Researcher: How can a binder suit a surface where charged side chains lie among aromatic and aliphatic ones? The target is an RHS repeat domain-containing protein from Photorhabdus caribbeanensis, and the binder is a nanobody.

Target sequence: WVGSHRFVYDRAGRMQEKQFLAEGCRLALTKYRWNSQNQLTGLITPDGIPWEYRYDAFGRRTEKRCIPSGKRTTYLWDGDVPAEIREYQHGRLKMIRHLVFDGWELIAQQTQQFTLN

Starting binder: QVQLVESGGGLVQAGGSLRLSCAASGRTSSLKGMGWFRQAPGKEREIVGAIDLEDGEPYYADSVRGRVTISRDYAQNTVYLQMNSLKPEDTAVYYCAAAEIDTLPNPGFLGAYNYWGQGTQVTVSS

In silico complex, binder last:
Amino acid sequence: WVGSHRFVYDRAGRMQEKQFLAEGCRLALTKYRWNSQNQLTGLITPDGIPWEYRYDAFGRRTEKRCIPSGKRTTYLWDGDVPAEIREYQHGRLKMIRHLVFDGWELIAQQTQQFTLN
Amino acid sequence: QVQLVESGGGLVQAGGSLRLSCAASGRTSSLKGMGWFRQAPGKEREIVGAIDLEDGEPYYADSVRGRVTISRDYAQNTVYLQMNSLKPEDTAVYYCAAAEIDTLPNPGFLGAYNYWGQGTQVTVSS
């Protein structure tokens, strides 16, 4: 344990599990899955909610999703910075966020939000 | 507008522990990520760790991996940084930061964070 936390690692030293026990609370367990390229591919929250992540050939995250909730986020990259983030609910587009960077500084953003598809 | 208030900084002996807190108030429903950064004198501000506010995914910088833990209190919009086995090189001003976009694809990318706290001093004596 480190403070109120315990960590379990796989053979490659990647975190597989985080356990948290606070005074007056039940044990909170987060589980992690990794691919052979040391990228996080799965996460299960303490509430048992699964999340999945995908990457492009350059190792940049292109998608995260939670199948039970229908939430899905996609990332479009311009080099090393995200240019567009889209959010979906049950396959329907809910939000587009356009990002403009000057180098590594975010200098403008525009958000378009949808209630129905 | 979001306001961030850090607390928990102070003087601690090497090997000791501190727990930093960052309370977010205002229009916090727009937030997608929160993180902790630190800046020592003469150095650039660097990430310590970050957490995604939607899925709870954490990130820890290599310099602190295994010694820190980020957690959140869902009821109070508070993010904590538990620091253990503190070293004199951890001495810095620690800043809480928050973003309205997902940060975990690039958690150390300072330009993604829209809101910053005023900082809290952590001093680790030998």

Modeller: The structures and binding effects are computed estimates, untested by experiment. Numbering runs sequentially along each chain, and every substitution is in the binder.

Researcher: How does Ile101→Val in CDR3 affect recognition of the target?

Modeller: Predicted recognition suffers. Isoleucine rests against target Ile85, Arg97 and Leu99, whereas valine reaches only Arg97, probably because it is a carbon shorter. The starting binder remains the working design.

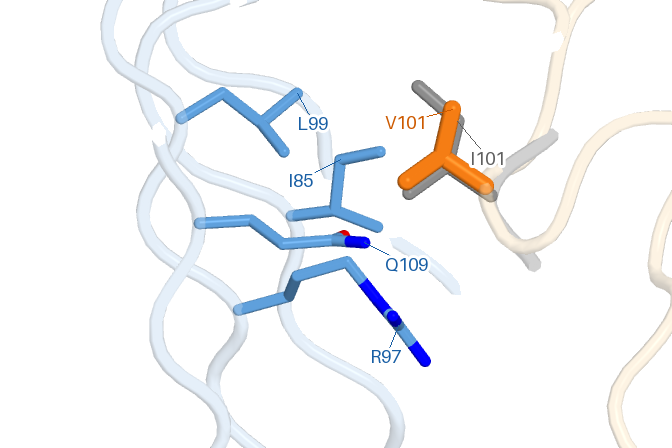
Ile101→Val, with the old side chain gray, the new one orange, and target Ile85, Arg97 and Leu99 blue. In every panel, a dashed line is a polar contact in that particular model; the text follows the consensus of the predictions, so the two can differ.

Researcher: Does Asp55→Ile in CDR2 help, hurt or do neither?

Modeller: It hurts predicted binding badly. Aspartate touches target Trp51, hydrogen-bonds to Tyr53 and forms a salt bridge with Lys64. The mutant cannot be placed reliably on the target, so a need for polarity here is only an inference.

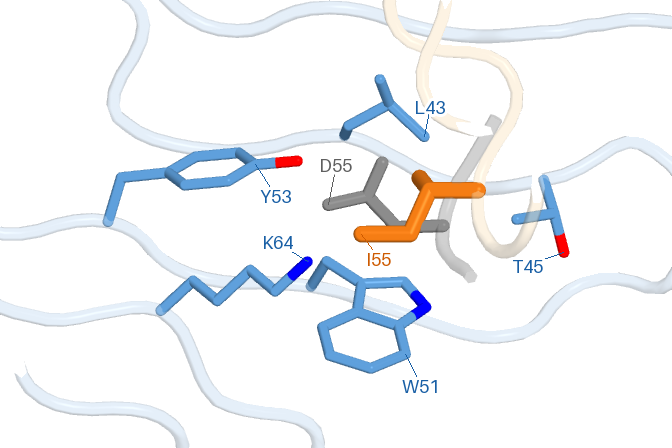
Asp55→Ile beside target Trp51, Tyr53 and Lys64.

Researcher: Is binding lower or higher after Asn106→Gln in CDR3?

Modeller: Neither; it is predicted to be essentially the same, so asparagine stays. Both amides hydrogen-bond to the backbone of target Asp80. Glutamine adds contact with target Trp77, perhaps offset by binder Ile101 losing target Ile85.

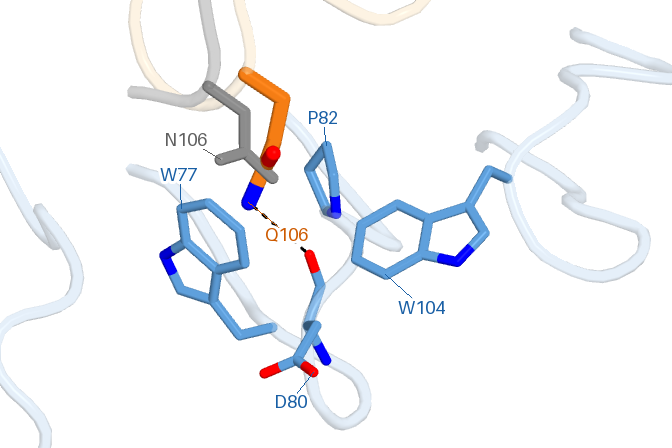
Asn106→Gln beside target Trp77 and Asp80.

Researcher: Would Leu104→Ser in CDR3 make binding worse or better?

Modeller: Better, by prediction. Leucine only grazes target Arg61, while serine hydrogen-bonds to target Tyr75, so a small hydroxyl seems more useful than poorly packed bulk. Elsewhere, binder Asp55 gains packing against target Tyr53, and binder Ile101 loses target Ile85. Ser104 enters the working design.

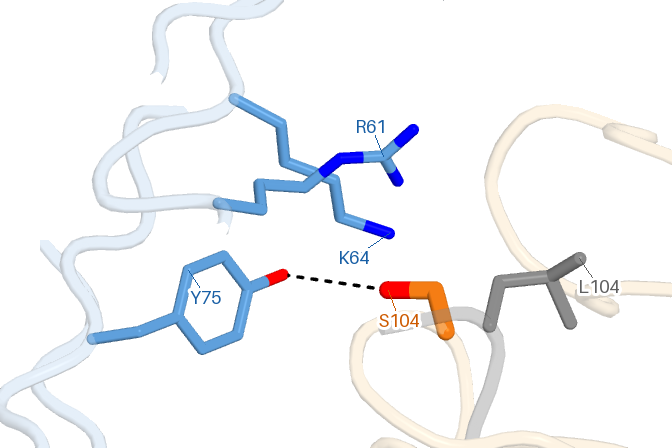
Leu104→Ser beside target Arg61 and Tyr75.

Researcher: What does Glu57→Lys in CDR2 do to recognition?

Modeller: Modelled recognition suffers greatly. Glutamate lies against target Leu40 and Leu43 and pairs with Arg61. The mutant has no dependable bound structure, but a positive charge near that arginine would plausibly turn attraction into repulsion.

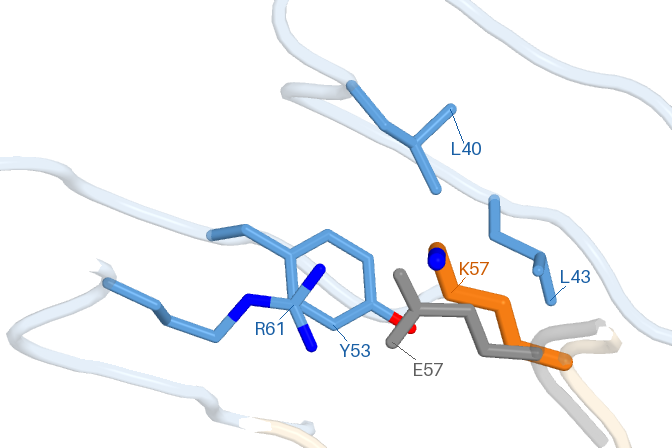
Glu57→Lys beside target Leu40, Leu43 and Arg61.

Researcher: How would you rate Asp55→Asn?

Modeller: It helps predicted binding and is kept. Asparagine gives up the salt bridge to target Lys64 and packing against Tyr53, but retains the Trp51 contact and the Tyr53 hydrogen bond. Binder Glu57 gains a hydrogen bond to that tyrosine, and binder Pro105 now meets target Arg61. Hydrogen bonding apparently matters more than charge at this position.

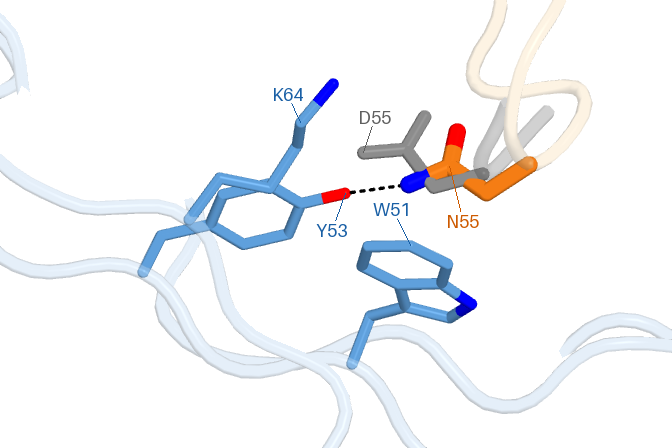
Asp55→Asn beside target Trp51, Tyr53 and Lys64.

Researcher: Does Glu57→Arg leave binding lower or higher?

Modeller: Much lower, as computed. Arginine still touches target Leu40 and Leu43, but loses the Arg61 salt bridge and the packing and hydrogen bond with Tyr53. New contacts from binder Asn55 to target Leu43 and binder Asn106 to target Trp77 do not compensate. Together with the lysine mutant, this suggests that positive charge is unwelcome here.

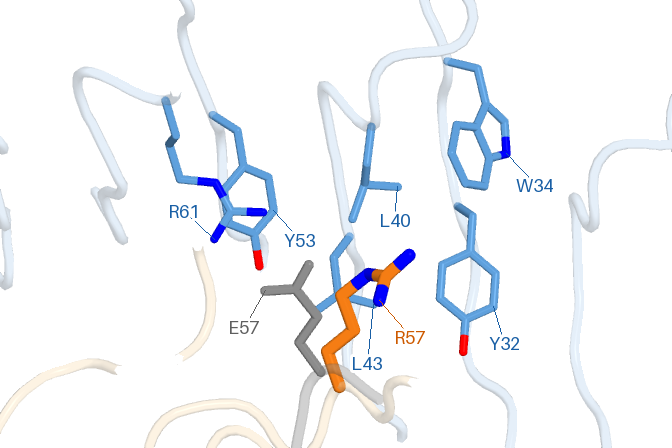
Glu57→Arg beside target Leu40, Leu43, Tyr53 and Arg61.

Researcher: Would Gly111→Val in CDR3 make a worse or better binder?

Modeller: Neither, in the predictions, so glycine stays. Glycine skims target Trp104 and Leu106, while valine settles against target Phe101 and Trp104. The contacts do not explain why the added packing brings no benefit.

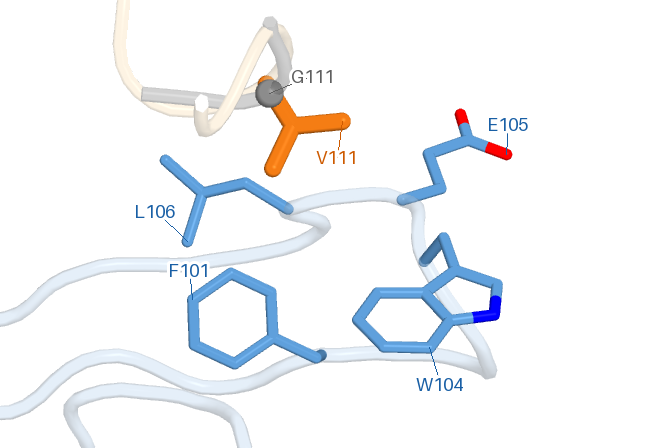
Gly111→Val beside target Phe101, Trp104 and Leu106.

Researcher: How does recognition respond to Asp52→Gly in CDR2?

Modeller: It is expected to suffer. Aspartate forms a salt bridge with target Lys64, whereas glycine makes no lasting contact, and binder Pro105 also loses target Arg61. The missing charge pair is a likely cause, and a looser loop may contribute.

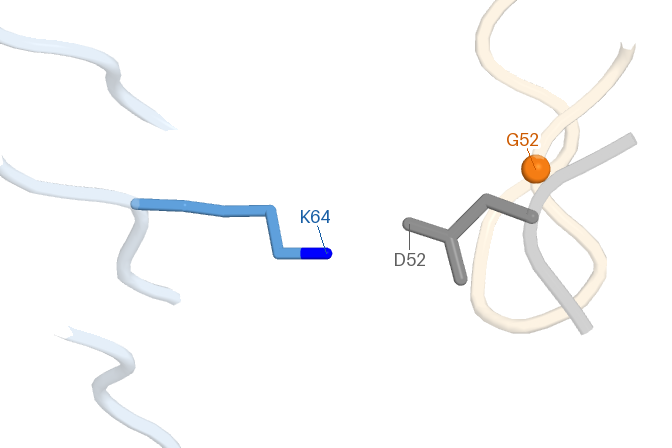
Asp52→Gly beside target Lys64.

Researcher: Is Asn55→Leu helpful, harmful or neutral?

Modeller: Very harmful to predicted binding. Asparagine touches target Trp51 and hydrogen-bonds to Tyr53, while the mutant's placement is too uncertain to assign contacts. Leucine is similar in size, but its side chain cannot hydrogen-bond. As with isoleucine, that points to a need for a polar group.

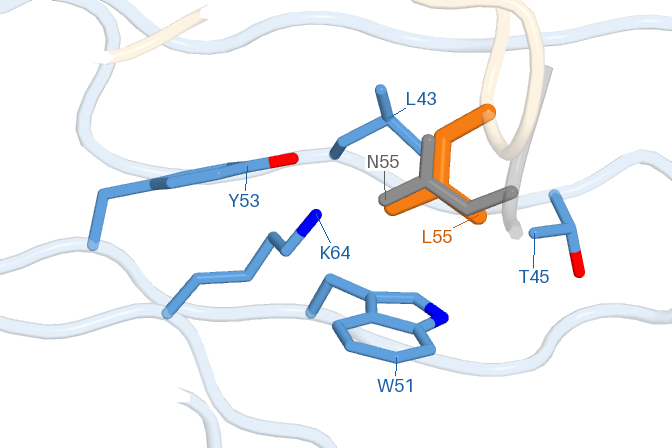
Asn55→Leu beside target Trp51 and Tyr53.

Researcher: Is binding lower or higher with Asn106→Phe?

Modeller: Higher, as modelled. In the working design, asparagine by now only brushes target Trp77 and Asp80. Phenylalanine lies against target Trp77, Pro82 and Ile85, a nonpolar patch that probably suits a ring better than either amide. Binder Gly111 also gains a backbone-to-backbone hydrogen bond with target Trp104, and binder Ala112 meets target Phe101. Phe106 is carried forward.

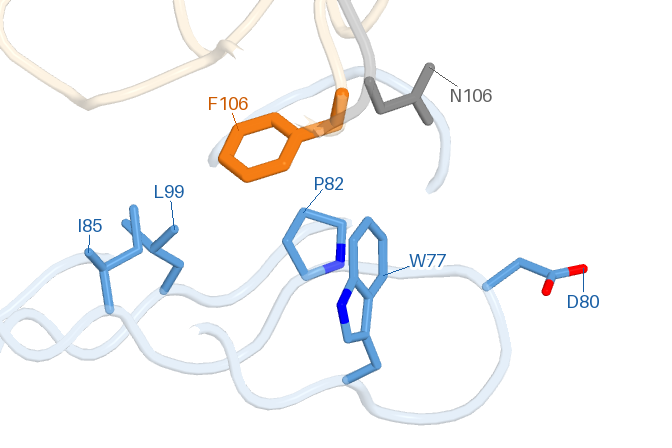
Asn106→Phe beside target Trp77, Pro82 and Ile85.

Researcher: Would binding be worse or better with Asp52→Trp?

Modeller: Far worse, by prediction. The salt bridge to target Lys64 disappears, and tryptophan finds no stable partner. Binder Ser104 gains a hydrogen bond to target Arg61, but binder Ile101 loses target Leu99. Glycine removes the same charge at less cost, though in an earlier design, so bulk may add to the damage.

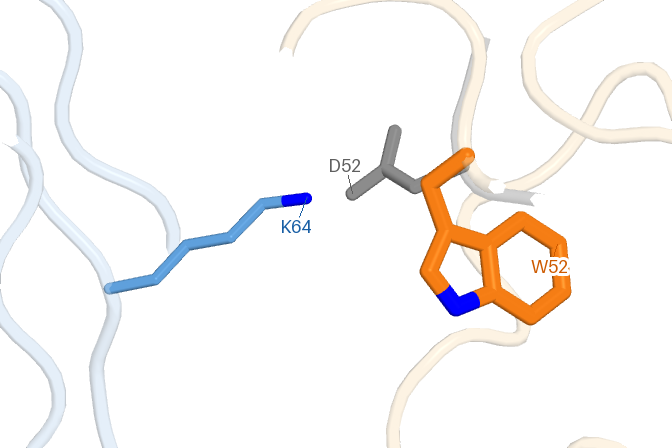
Asp52→Trp beside target Lys64.

Researcher: What is the effect of Asp102→Ser in CDR3 on recognition?

Modeller: Computed recognition suffers. Aspartate forms a salt bridge with target Lys64 and both touches and hydrogen-bonds to Tyr75. Serine hydrogen-bonds to both residues, but lacks the charge and the packing. Binder Ser104 and Phe106 gain contacts with target Arg61 and Tyr75, respectively, while binder Ile101, Gly111 and Ala112 lose theirs with target Leu99, Trp104 and Phe101. Either the local or the wider losses could be responsible.

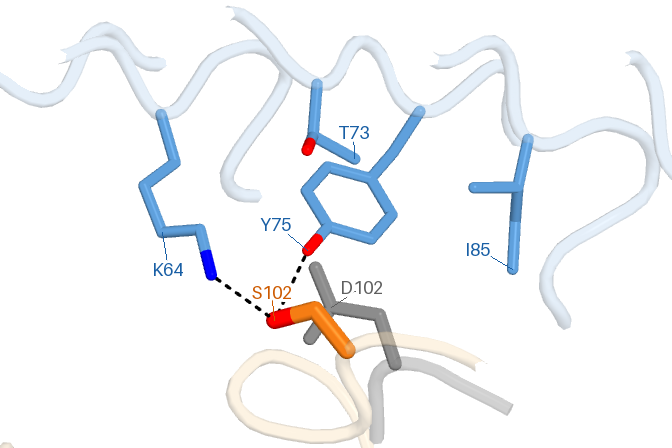
Asp102→Ser beside target Lys64 and Tyr75.

Researcher: Does Glu100→Leu in CDR3 help, hurt or change little?

Modeller: It is predicted to be neutral and is not adopted. Glutamate hardly reaches target Arg97, and leucine hydrogen-bonds to it only through the backbone, so the side chain seems to matter little.

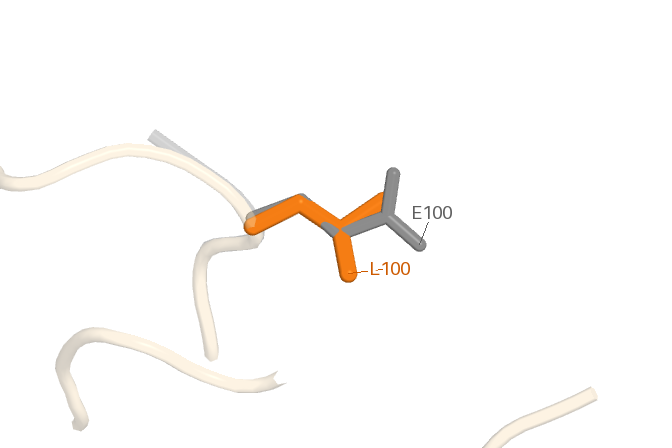
Glu100→Leu, with no target residue near enough to draw.

Researcher: Does Phe109→Ile in CDR3 lower or raise binding?

Modeller: Neither; modelled binding is about the same, and phenylalanine stays. Isoleucine keeps contact with target Phe101 and Trp104 but loses Val81 and Pro82. Binder Gly111 and Ala112 also lose their links to target Trp104 and Phe101. The contacts leave it unclear why this costs so little.

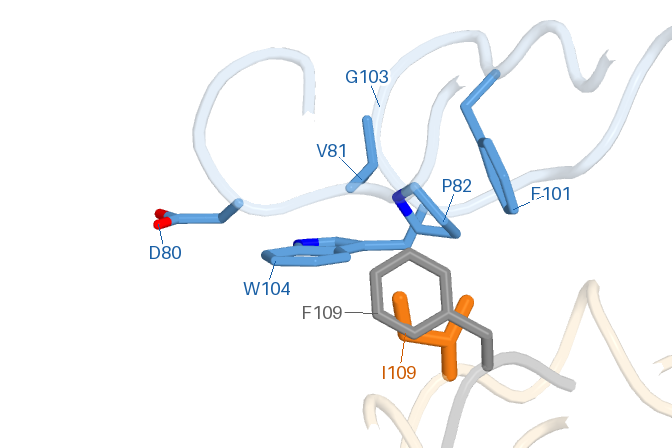
Phe109→Ile beside target Val81, Pro82, Phe101 and Trp104.

Researcher: Which design is best overall?

Modeller: The one combining Leu104→Ser, Asp55→Asn and Asn106→Phe. It is predicted to bind far better than the starting nanobody, and its interface is modelled with confidence.

Final sequence: QVQLVESGGGLVQAGGSLRLSCAASGRTSSLKGMGWFRQAPGKEREIVGAIDLENGEPYYADSVRGRVTISRDYAQNTVYLQMNSLKPEDTAVYYCAAAEIDTSPFPGFLGAYNYWGQGTQVTVSS

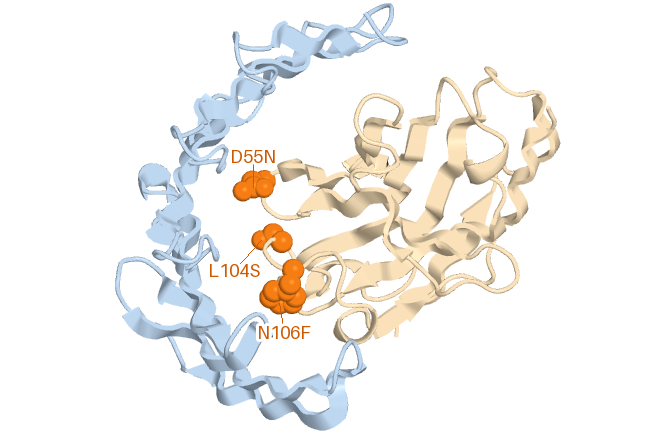
The final complex, with the target pale blue, the binder pale orange and the changed side chains as orange spheres.

Researcher: What does this target want from a binder?

Modeller: The predictions favor acidic side chains facing its basic ones: binder Asp52 and Asp102 against target Lys64, and binder Glu57 against target Arg61. Binder Glu54 also pairs with target Lys64 and Lys71, and binder Lys32 with target Glu87, though no mutant tests either. Binder position 55 prefers a small polar group, with asparagine the best tried, that hydrogen-bonds to target Tyr53.

In CDR3, the predictions favor nonpolar packing: binder Ile101 against target Arg97 and Leu99, and binder Phe106 against target Trp77, Pro82 and Ile85. Binder Pro105, never varied, rests on target Arg61, Tyr75 and Trp77. Serine is preferred to leucine at binder position 104, although its hydrogen bond does not persist in the final model. Binder position 109 accepts phenylalanine or isoleucine, and positions 100 and 111 tolerate the substitutions tried.

The changes to avoid in the binder, by prediction, are positive charge at 57, aliphatic side chains at 55, shortening Ile101, and removing the acid at 52 or 102, especially for a bulky ring at 52.